# Redesigning a minibinder for a DUF1844 protein

The target is a DUF1844 domain-containing protein from Candidatus Bathyarchaeota archaeon.

Target sequence: MSDEFQQIDLLDLEIEEIFRFFIGLTSNKALQYLGISLKEGETVEKDLVRSRLAIDITDYLVKKMDPYLEDEEETHLKQMVSNLQFTYFRESN

Starting binder sequence: MDREEVLRKLREIEEKHGLPLLEWFARSTKDAESAARVLAMIRRAASGEGGPFTVYLPPVKAPERAAVLLLLGQLAAATEEQREAIRRAFQ

This is the structural model for those sequences.
């Protein structure tokens, strides 16, 4: 049975597919800047400035993607952004 | 490994290492066959196969394609610690 997945250059994707990839990427970067993935016992200074930037851009992308999003996808992405914003608020206080 | 076991391992990785693949894995898979295909893609990406600008994707019309793209973006940003956690969990 052949592999159904195909190897594709990112630059050959349509723009809305590239933005889905970027939403995944910037949301994970936001968590990293918030220090969420640290091992127990490690101390790394949070970068709240870059976290806020990553969150704001993720939010912007999700909003601009609205015409391309299925209803369930839209709900989950907006929840993801809300969770990032809540986490940012908690870590900044 | 069946789908439920993959979900449990991804939840554990998210809780312990902050790599947030669980949601989009769940949305990209329906059964053991689709879970195995997406897991194989995760393992390839975690090992560094294909480079930073090359992705393995379902066909254009596949319903899981959007969730796979989101997952791949999260994984592309993964730290080495997160990549090692994936490798250990799914040897």
């Amino acid at each position: 049975m052949s592999d159904e997945f195909q190897q594709i250059d990112l630059l050959d994707l349509e723009i809305e597919e590239i933005f889905r990839f970027f939403i995944g990427l910037t949301s994970n970067k936001a968590l990293q800047y918030l220090g969420i993935s640290l091992k127990e016992g490690e101390t790394v200074e949070k970068d709240l400035v870059r976290s806020r930037l990553a969150i704001d851009i993720t939010d912007y992308l999700v909003k601009k993607m609205d015409p391309y999003l299925e209803d369930e996808e839209e709900t989950h992405l907006k929840q993801m952004v809300s969770n990032l914003q809540f986490t940012y608020f908690r870590e900044s206080n | 490994m069946d789908r439920e076991e993959v979900l449990r391992k991804l939840r554990e990785i998210e809780e312990k290492h902050g790599l947030p693949l669980l949601e989009w894995f769940a949305r990209s898979t329906k059964d053991a066959e689709s879970a195995a295909r997406v897991l194989a893609m995760i393992r390839r990406a975690a090992s560094g196969e294909g480079g930073p600008f090359t992705v393995y994707l379902p066909p254009v019309k596949a319903p899981e394609r959007a969730a796979v793209l989101l997952l791949l973006g999260q994984l592309a940003a993964a730290t080495e610690e997160q990549r090692e956690a994936i490798r250990r969990a799914f040897q």

All structures and effects on binding described here are computed predictions, and none has been checked by experiment.

## 1. How does the starting design respond to R27K/A66L?

This variant ranks far worse, so the starting sequence remains the working design. In helix 2 of the binder, Arg27 forms a salt bridge with target Glu72 and a hydrogen bond to His76. Lysine keeps the charge but only grazes His76, and binder Arg37 also loses its salt bridge to target Glu4. In helix 4, Leu66 rests against target Arg20, as alanine did. Either replacement could be responsible.

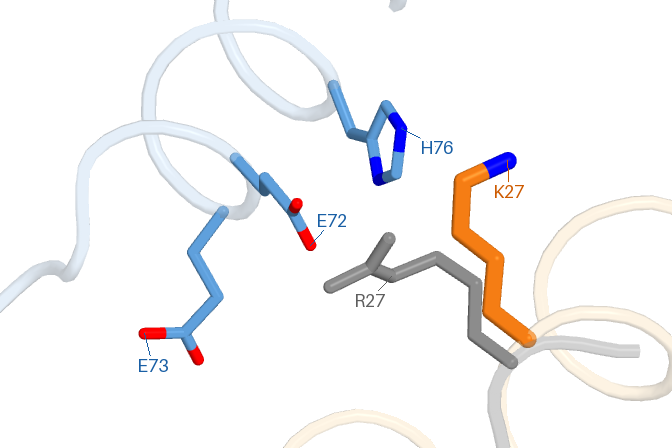
R27K is shown near target Glu72, Glu73 and His76, with the old side chain gray, the new one orange and target residues blue. In every panel, a dashed line is a polar contact in that particular model; the text counts only contacts that most of the models share.

## 2. What comes of P20A/V38F?

The pair is expected to hurt binding greatly and is dropped. The binder's loop residue Pro20 lies against target Leu31, and Val38 in helix 3 brushes target Phe5. Neither new side chain holds a contact. Despite some new packing elsewhere, binder Arg27 loses its hydrogen bond to target His76, and binder Arg37 lets go of target Glu4 and Phe5. The two effects cannot be separated.

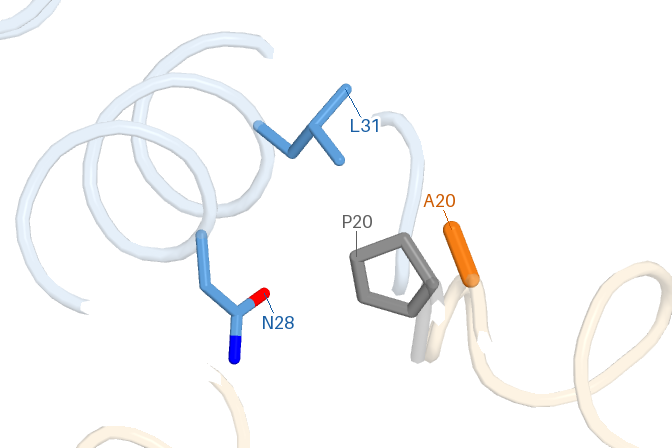
P20A is shown with target Asn28 and Leu31.

## 3. What does E23P do in helix 2?

E23P ranks better and joins the working design. Binder Glu23 hydrogen-bonds to target His76, whereas proline makes no lasting contact. Meanwhile, binder Ala40 and Arg44 take over from Arg37 against target Phe5. Proline is often tolerated near the start of a helix and may steady this one, though that is an inference.

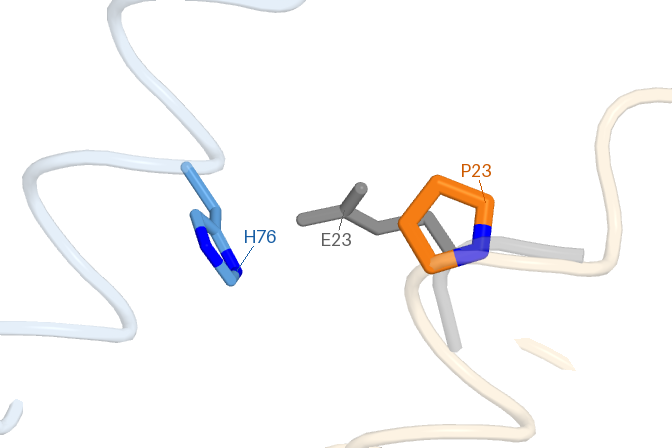
E23P is shown beside target His76.

## 4. How does T79I fare?

It ranks worse, and threonine stays. Thr79, in the binder loop after helix 4, sits against target Gln32, which isoleucine hardly reaches. Binder Arg27 also loses its packing against target His76. A small polar side chain may suit this spot beside a glutamine better than a larger hydrocarbon.

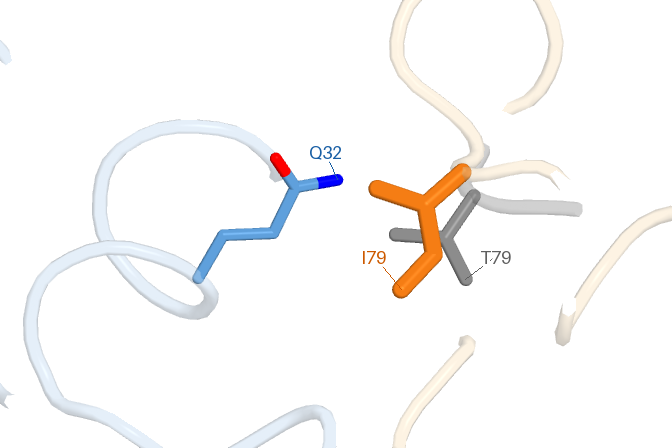
T79I is shown beside target Gln32.

## 5. What is the effect of T54L?

This replacement is expected to help and is carried forward with E23P. Position 54 belongs to the binder loop that runs along the target's N-terminal stretch. Both threonine and leucine lean on target Gln7, and binder Arg27 loses its packing against target His76. Leucine may cover more surface, but the contacts do not explain the gain.

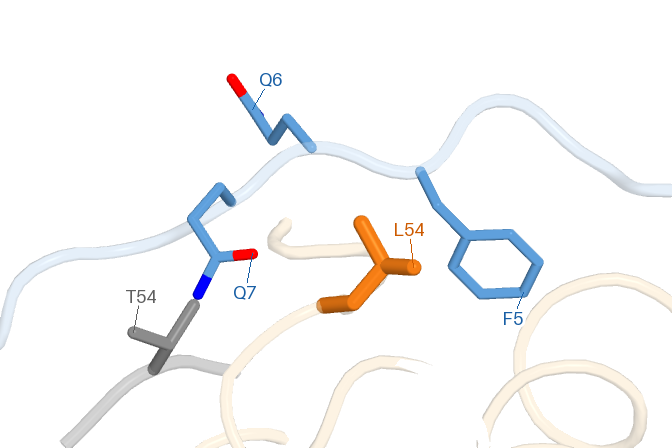
T54L is shown with target Phe5, Gln6 and Gln7, the old binder overlaid on the new pose.

## 6. Does L57I change anything in the same loop?

Yes, it ranks worse, so leucine is retained. Binder Leu57 touches target Ile8 and Leu13. Isoleucine keeps Ile8 and makes a backbone hydrogen bond with target Gln6, but loses Leu13. Branching closer to the backbone probably fits this hydrophobic patch less well.

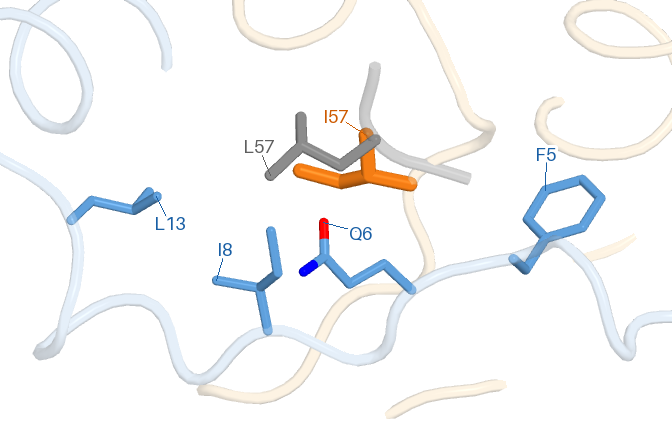
L57I is shown among target Phe5, Gln6, Ile8 and Leu13.

## 7. What happens with R27E/A66S?

Together they are expected to hurt, and neither is kept. Binder Glu27 hydrogen-bonds to target His76, but replaces the salt bridge to Glu72 with two nearby negative charges. Binder Ser66 adds a hydrogen bond to target Arg20, while binder Glu81 loses touch with target Lys39. Charge repulsion is a plausible cause, although this variant does not isolate it.

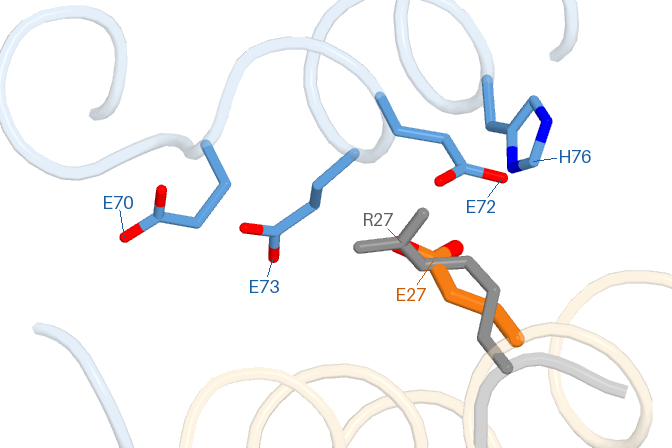
R27E is shown with target Glu70, Glu72, Glu73 and His76.

## 8. How does the binder take V55L?

The variant ranks far worse and is set aside. In the working design, loop residue Val55 only skims target Gln6 and Ile8. Leucine reaches target Phe21 and forms a backbone hydrogen bond with Ile8. These apparent gains leave the outcome unexplained.

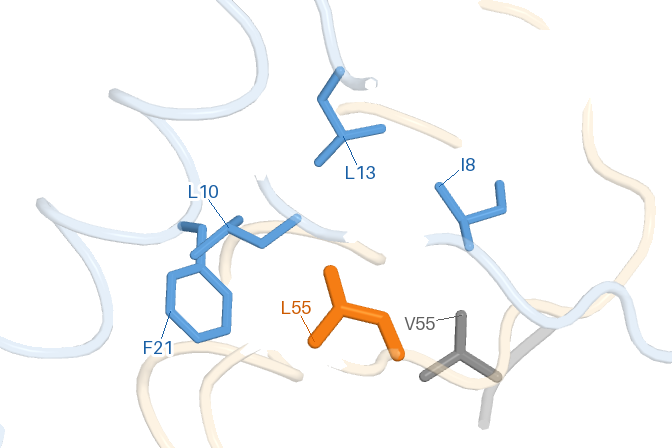
V55L is shown with target Ile8, Leu10, Leu13 and Phe21, the old binder overlaid on the new pose.

## 9. What does R27E do alone?

It ranks worse, leaving arginine in place. Binder Arg27 lies against target Glu72 and Glu73 and forms a salt bridge with the former. Glutamate gains packing and a hydrogen bond at target His76, yet brings its negative charge close to Glu72. This supports the inference that the acidic patch prefers a positive partner.

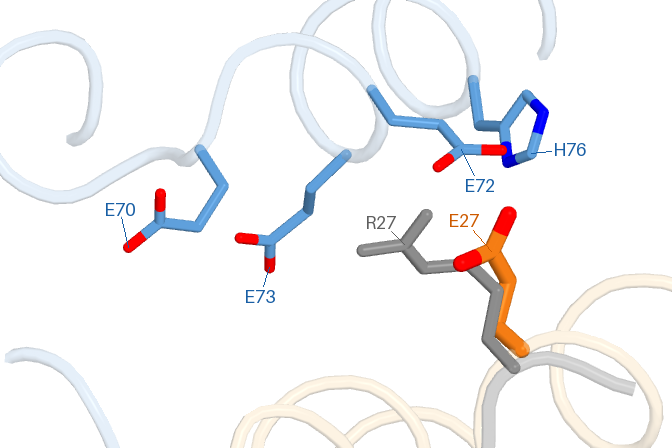
R27E is shown near target Glu70, Glu72, Glu73 and His76.

## 10. Where does P20L lead?

P20L is expected to hurt and is not adopted. The binder's side chain trades target Leu31 for Met80, and new contacts elsewhere, including binder Pro23 with target His76, do not compensate. Since the alanine-containing variant also ranks lower, proline's rigidity may matter to this loop.

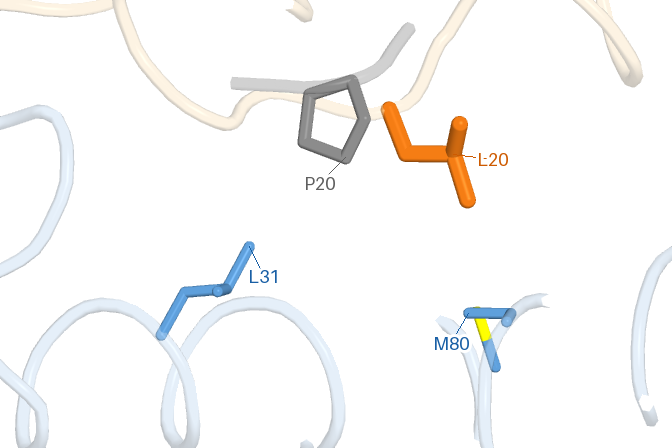
P20L is shown with target Leu31 and Met80.

## 11. How does F53L compare with the working design?

It ranks far worse, so phenylalanine remains. The binder's loop residue Phe53 rests on target Leu10. Leucine makes a backbone hydrogen bond with that residue but loses the packing, suggesting that the broad aromatic ring covers this hydrophobic spot better.

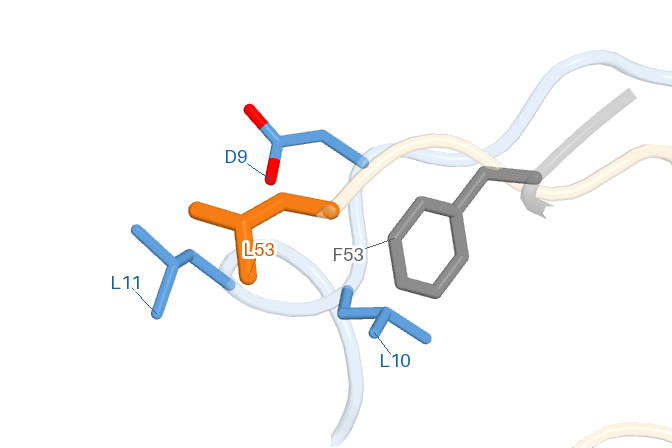
F53L is shown with target Asp9, Leu10 and Leu11, the old binder overlaid on the new pose.

## 12. What follows from D2S/H17T?

The pair ranks better, and both enter the working design. Binder position 2 has no stable target contact before or after. In helix 1, His17 brushes target Ile36 and Ser37, while threonine lightly meets Leu31, Ile36 and Leu38. Elsewhere, binder Leu19, Pro23 and Phe53 gain contact with target Asn28, His76 and Ile8, respectively, while binder Pro20 leaves target Leu31. The benefit may be indirect and cannot be credited to either replacement alone.

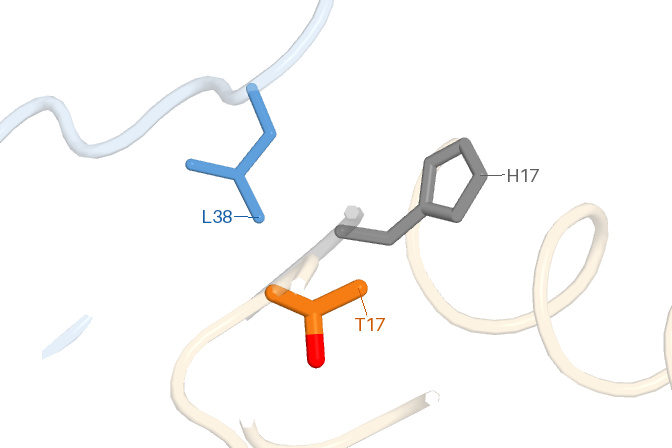
H17T is shown beside target Leu38.

## 13. What difference does W24F make?

It is expected to hurt substantially, and tryptophan is kept. From helix 2, binder Trp24 spans target Glu73, His76 and Leu77. Phenylalanine retains Leu77 and picks up Met80 but loses the others. The smaller ring seems unable to cover the same stretch of target helix.

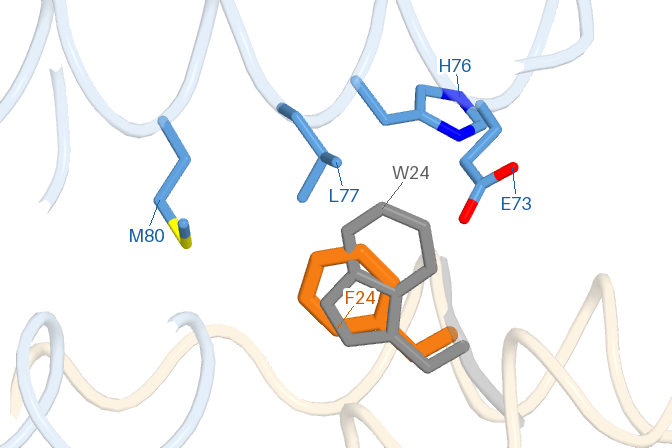
W24F is shown with target Glu73, His76, Leu77 and Met80.

## 14. How does V55L fare in the current working design?

It ranks worse, and valine stays. Binder Val55 now contacts target Ile8 and makes a backbone hydrogen bond with Gln6. Leucine reaches Leu10 and Phe21 as well, but its backbone bonds to Ile8 instead. Binder Phe53 loses both its hydrogen bond and its packing with target Ile8. In both leucine variants, the longer side chain may favor a less suitable alignment of the loop.

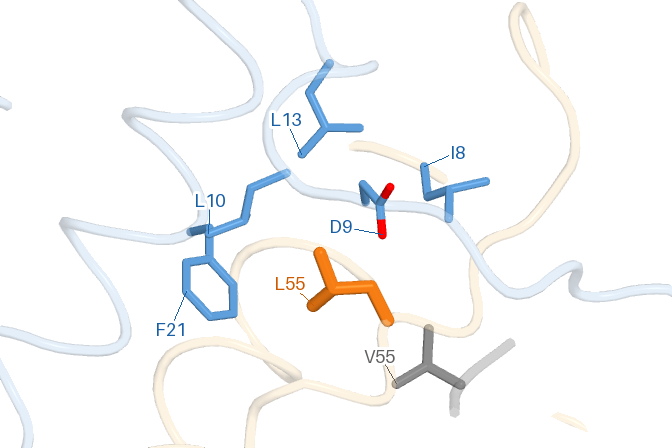
V55L is shown among target Ile8, Asp9, Leu10, Leu13 and Phe21, the old binder overlaid on the new pose.

## 15. What results from combining R27E/L57I?

The combination ranks far worse and is discarded. Binder Glu27 gives up arginine's salt bridge to target Glu72 and contact with Glu73, merely grazing His76. Binder Ile57 touches target Ile8 but lacks leucine's backbone hydrogen bond to Gln6, and binder Phe53 loses target Leu10. Each replacement ranks worse alone in an earlier working design, so both may contribute.

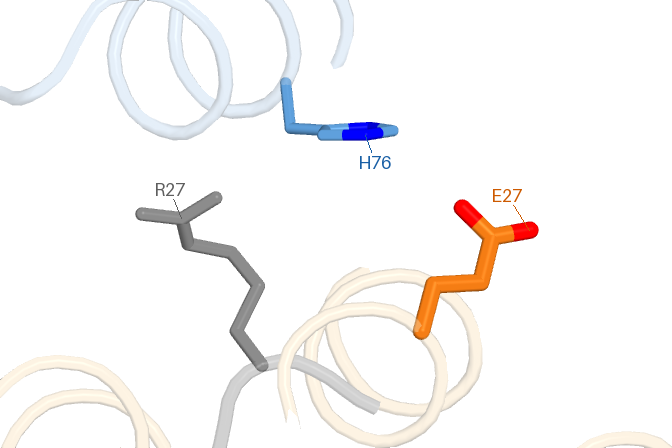
R27E is shown beside target His76, the old binder overlaid on the new pose.

## 16. What does A66E do in helix 4?

A66E is expected to hurt greatly, so alanine is retained. Binder Glu66 lies against target Arg20, as Ala66 does, but forms no salt bridge with it. A bulkier, charged group may be costly here without that pairing. The leucine and serine variants also rank lower, though each carries a second replacement.

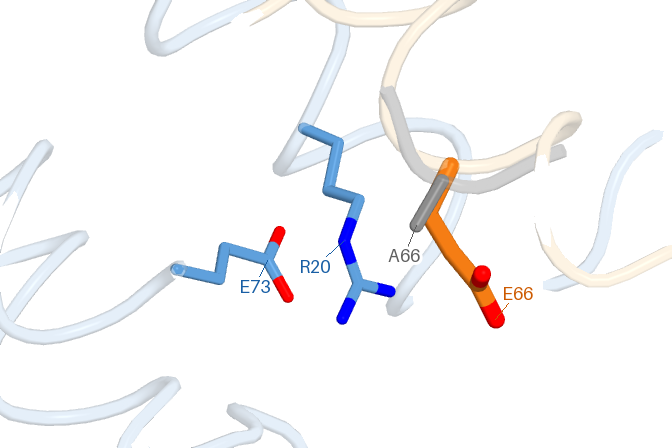
A66E is shown with target Arg20 and Glu73.

## What does this target want from a binder?

The best design carries D2S/H17T/E23P/T54L. It ranks far better than the start, and its interface is predicted with confidence.

Final binder sequence: MSREEVLRKLREIEEKTGLPLLPWFARSTKDAESAARVLAMIRRAASGEGGPFLVYLPPVKAPERAAVLLLLGQLAAATEEQREAIRRAFQ

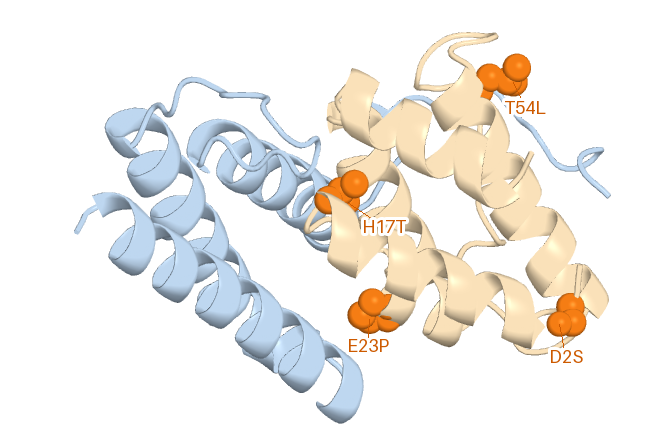
The final complex is shown with the target pale blue, the binder pale orange and the side chains that differ from the start as orange spheres.

Along the target's N-terminal stretch, the predictions favor a binder loop that makes backbone hydrogen bonds to Gln6 and Ile8. That loop does best with aromatic Phe53 over target Ile8 and Leu10, followed by Leu54, compact Val55 and Leu57.

Around binder helix 2, they favor prolines at 20 and 23, the large Trp24 ring across target Glu73, His76 and Leu77, and positively charged Arg27 facing target Glu72.

Binder helix 4 does best with small Ala66 against target Arg20, and with polar Thr79 just beyond it at target Gln32. Its Leu69, Leu70, Leu72, Ala76 and Ala77 line the target from Glu17 to Lys29, and binder Arg65 pairs with target Glu17, though these positions are not varied.

The predictions argue against glutamate at binder positions 27 and 66, smaller side chains at 24 and 53, leucine at 20 and 55, and isoleucine at 57 and 79. Added contacts or hydrogen bonds do not by themselves ensure a better ranking.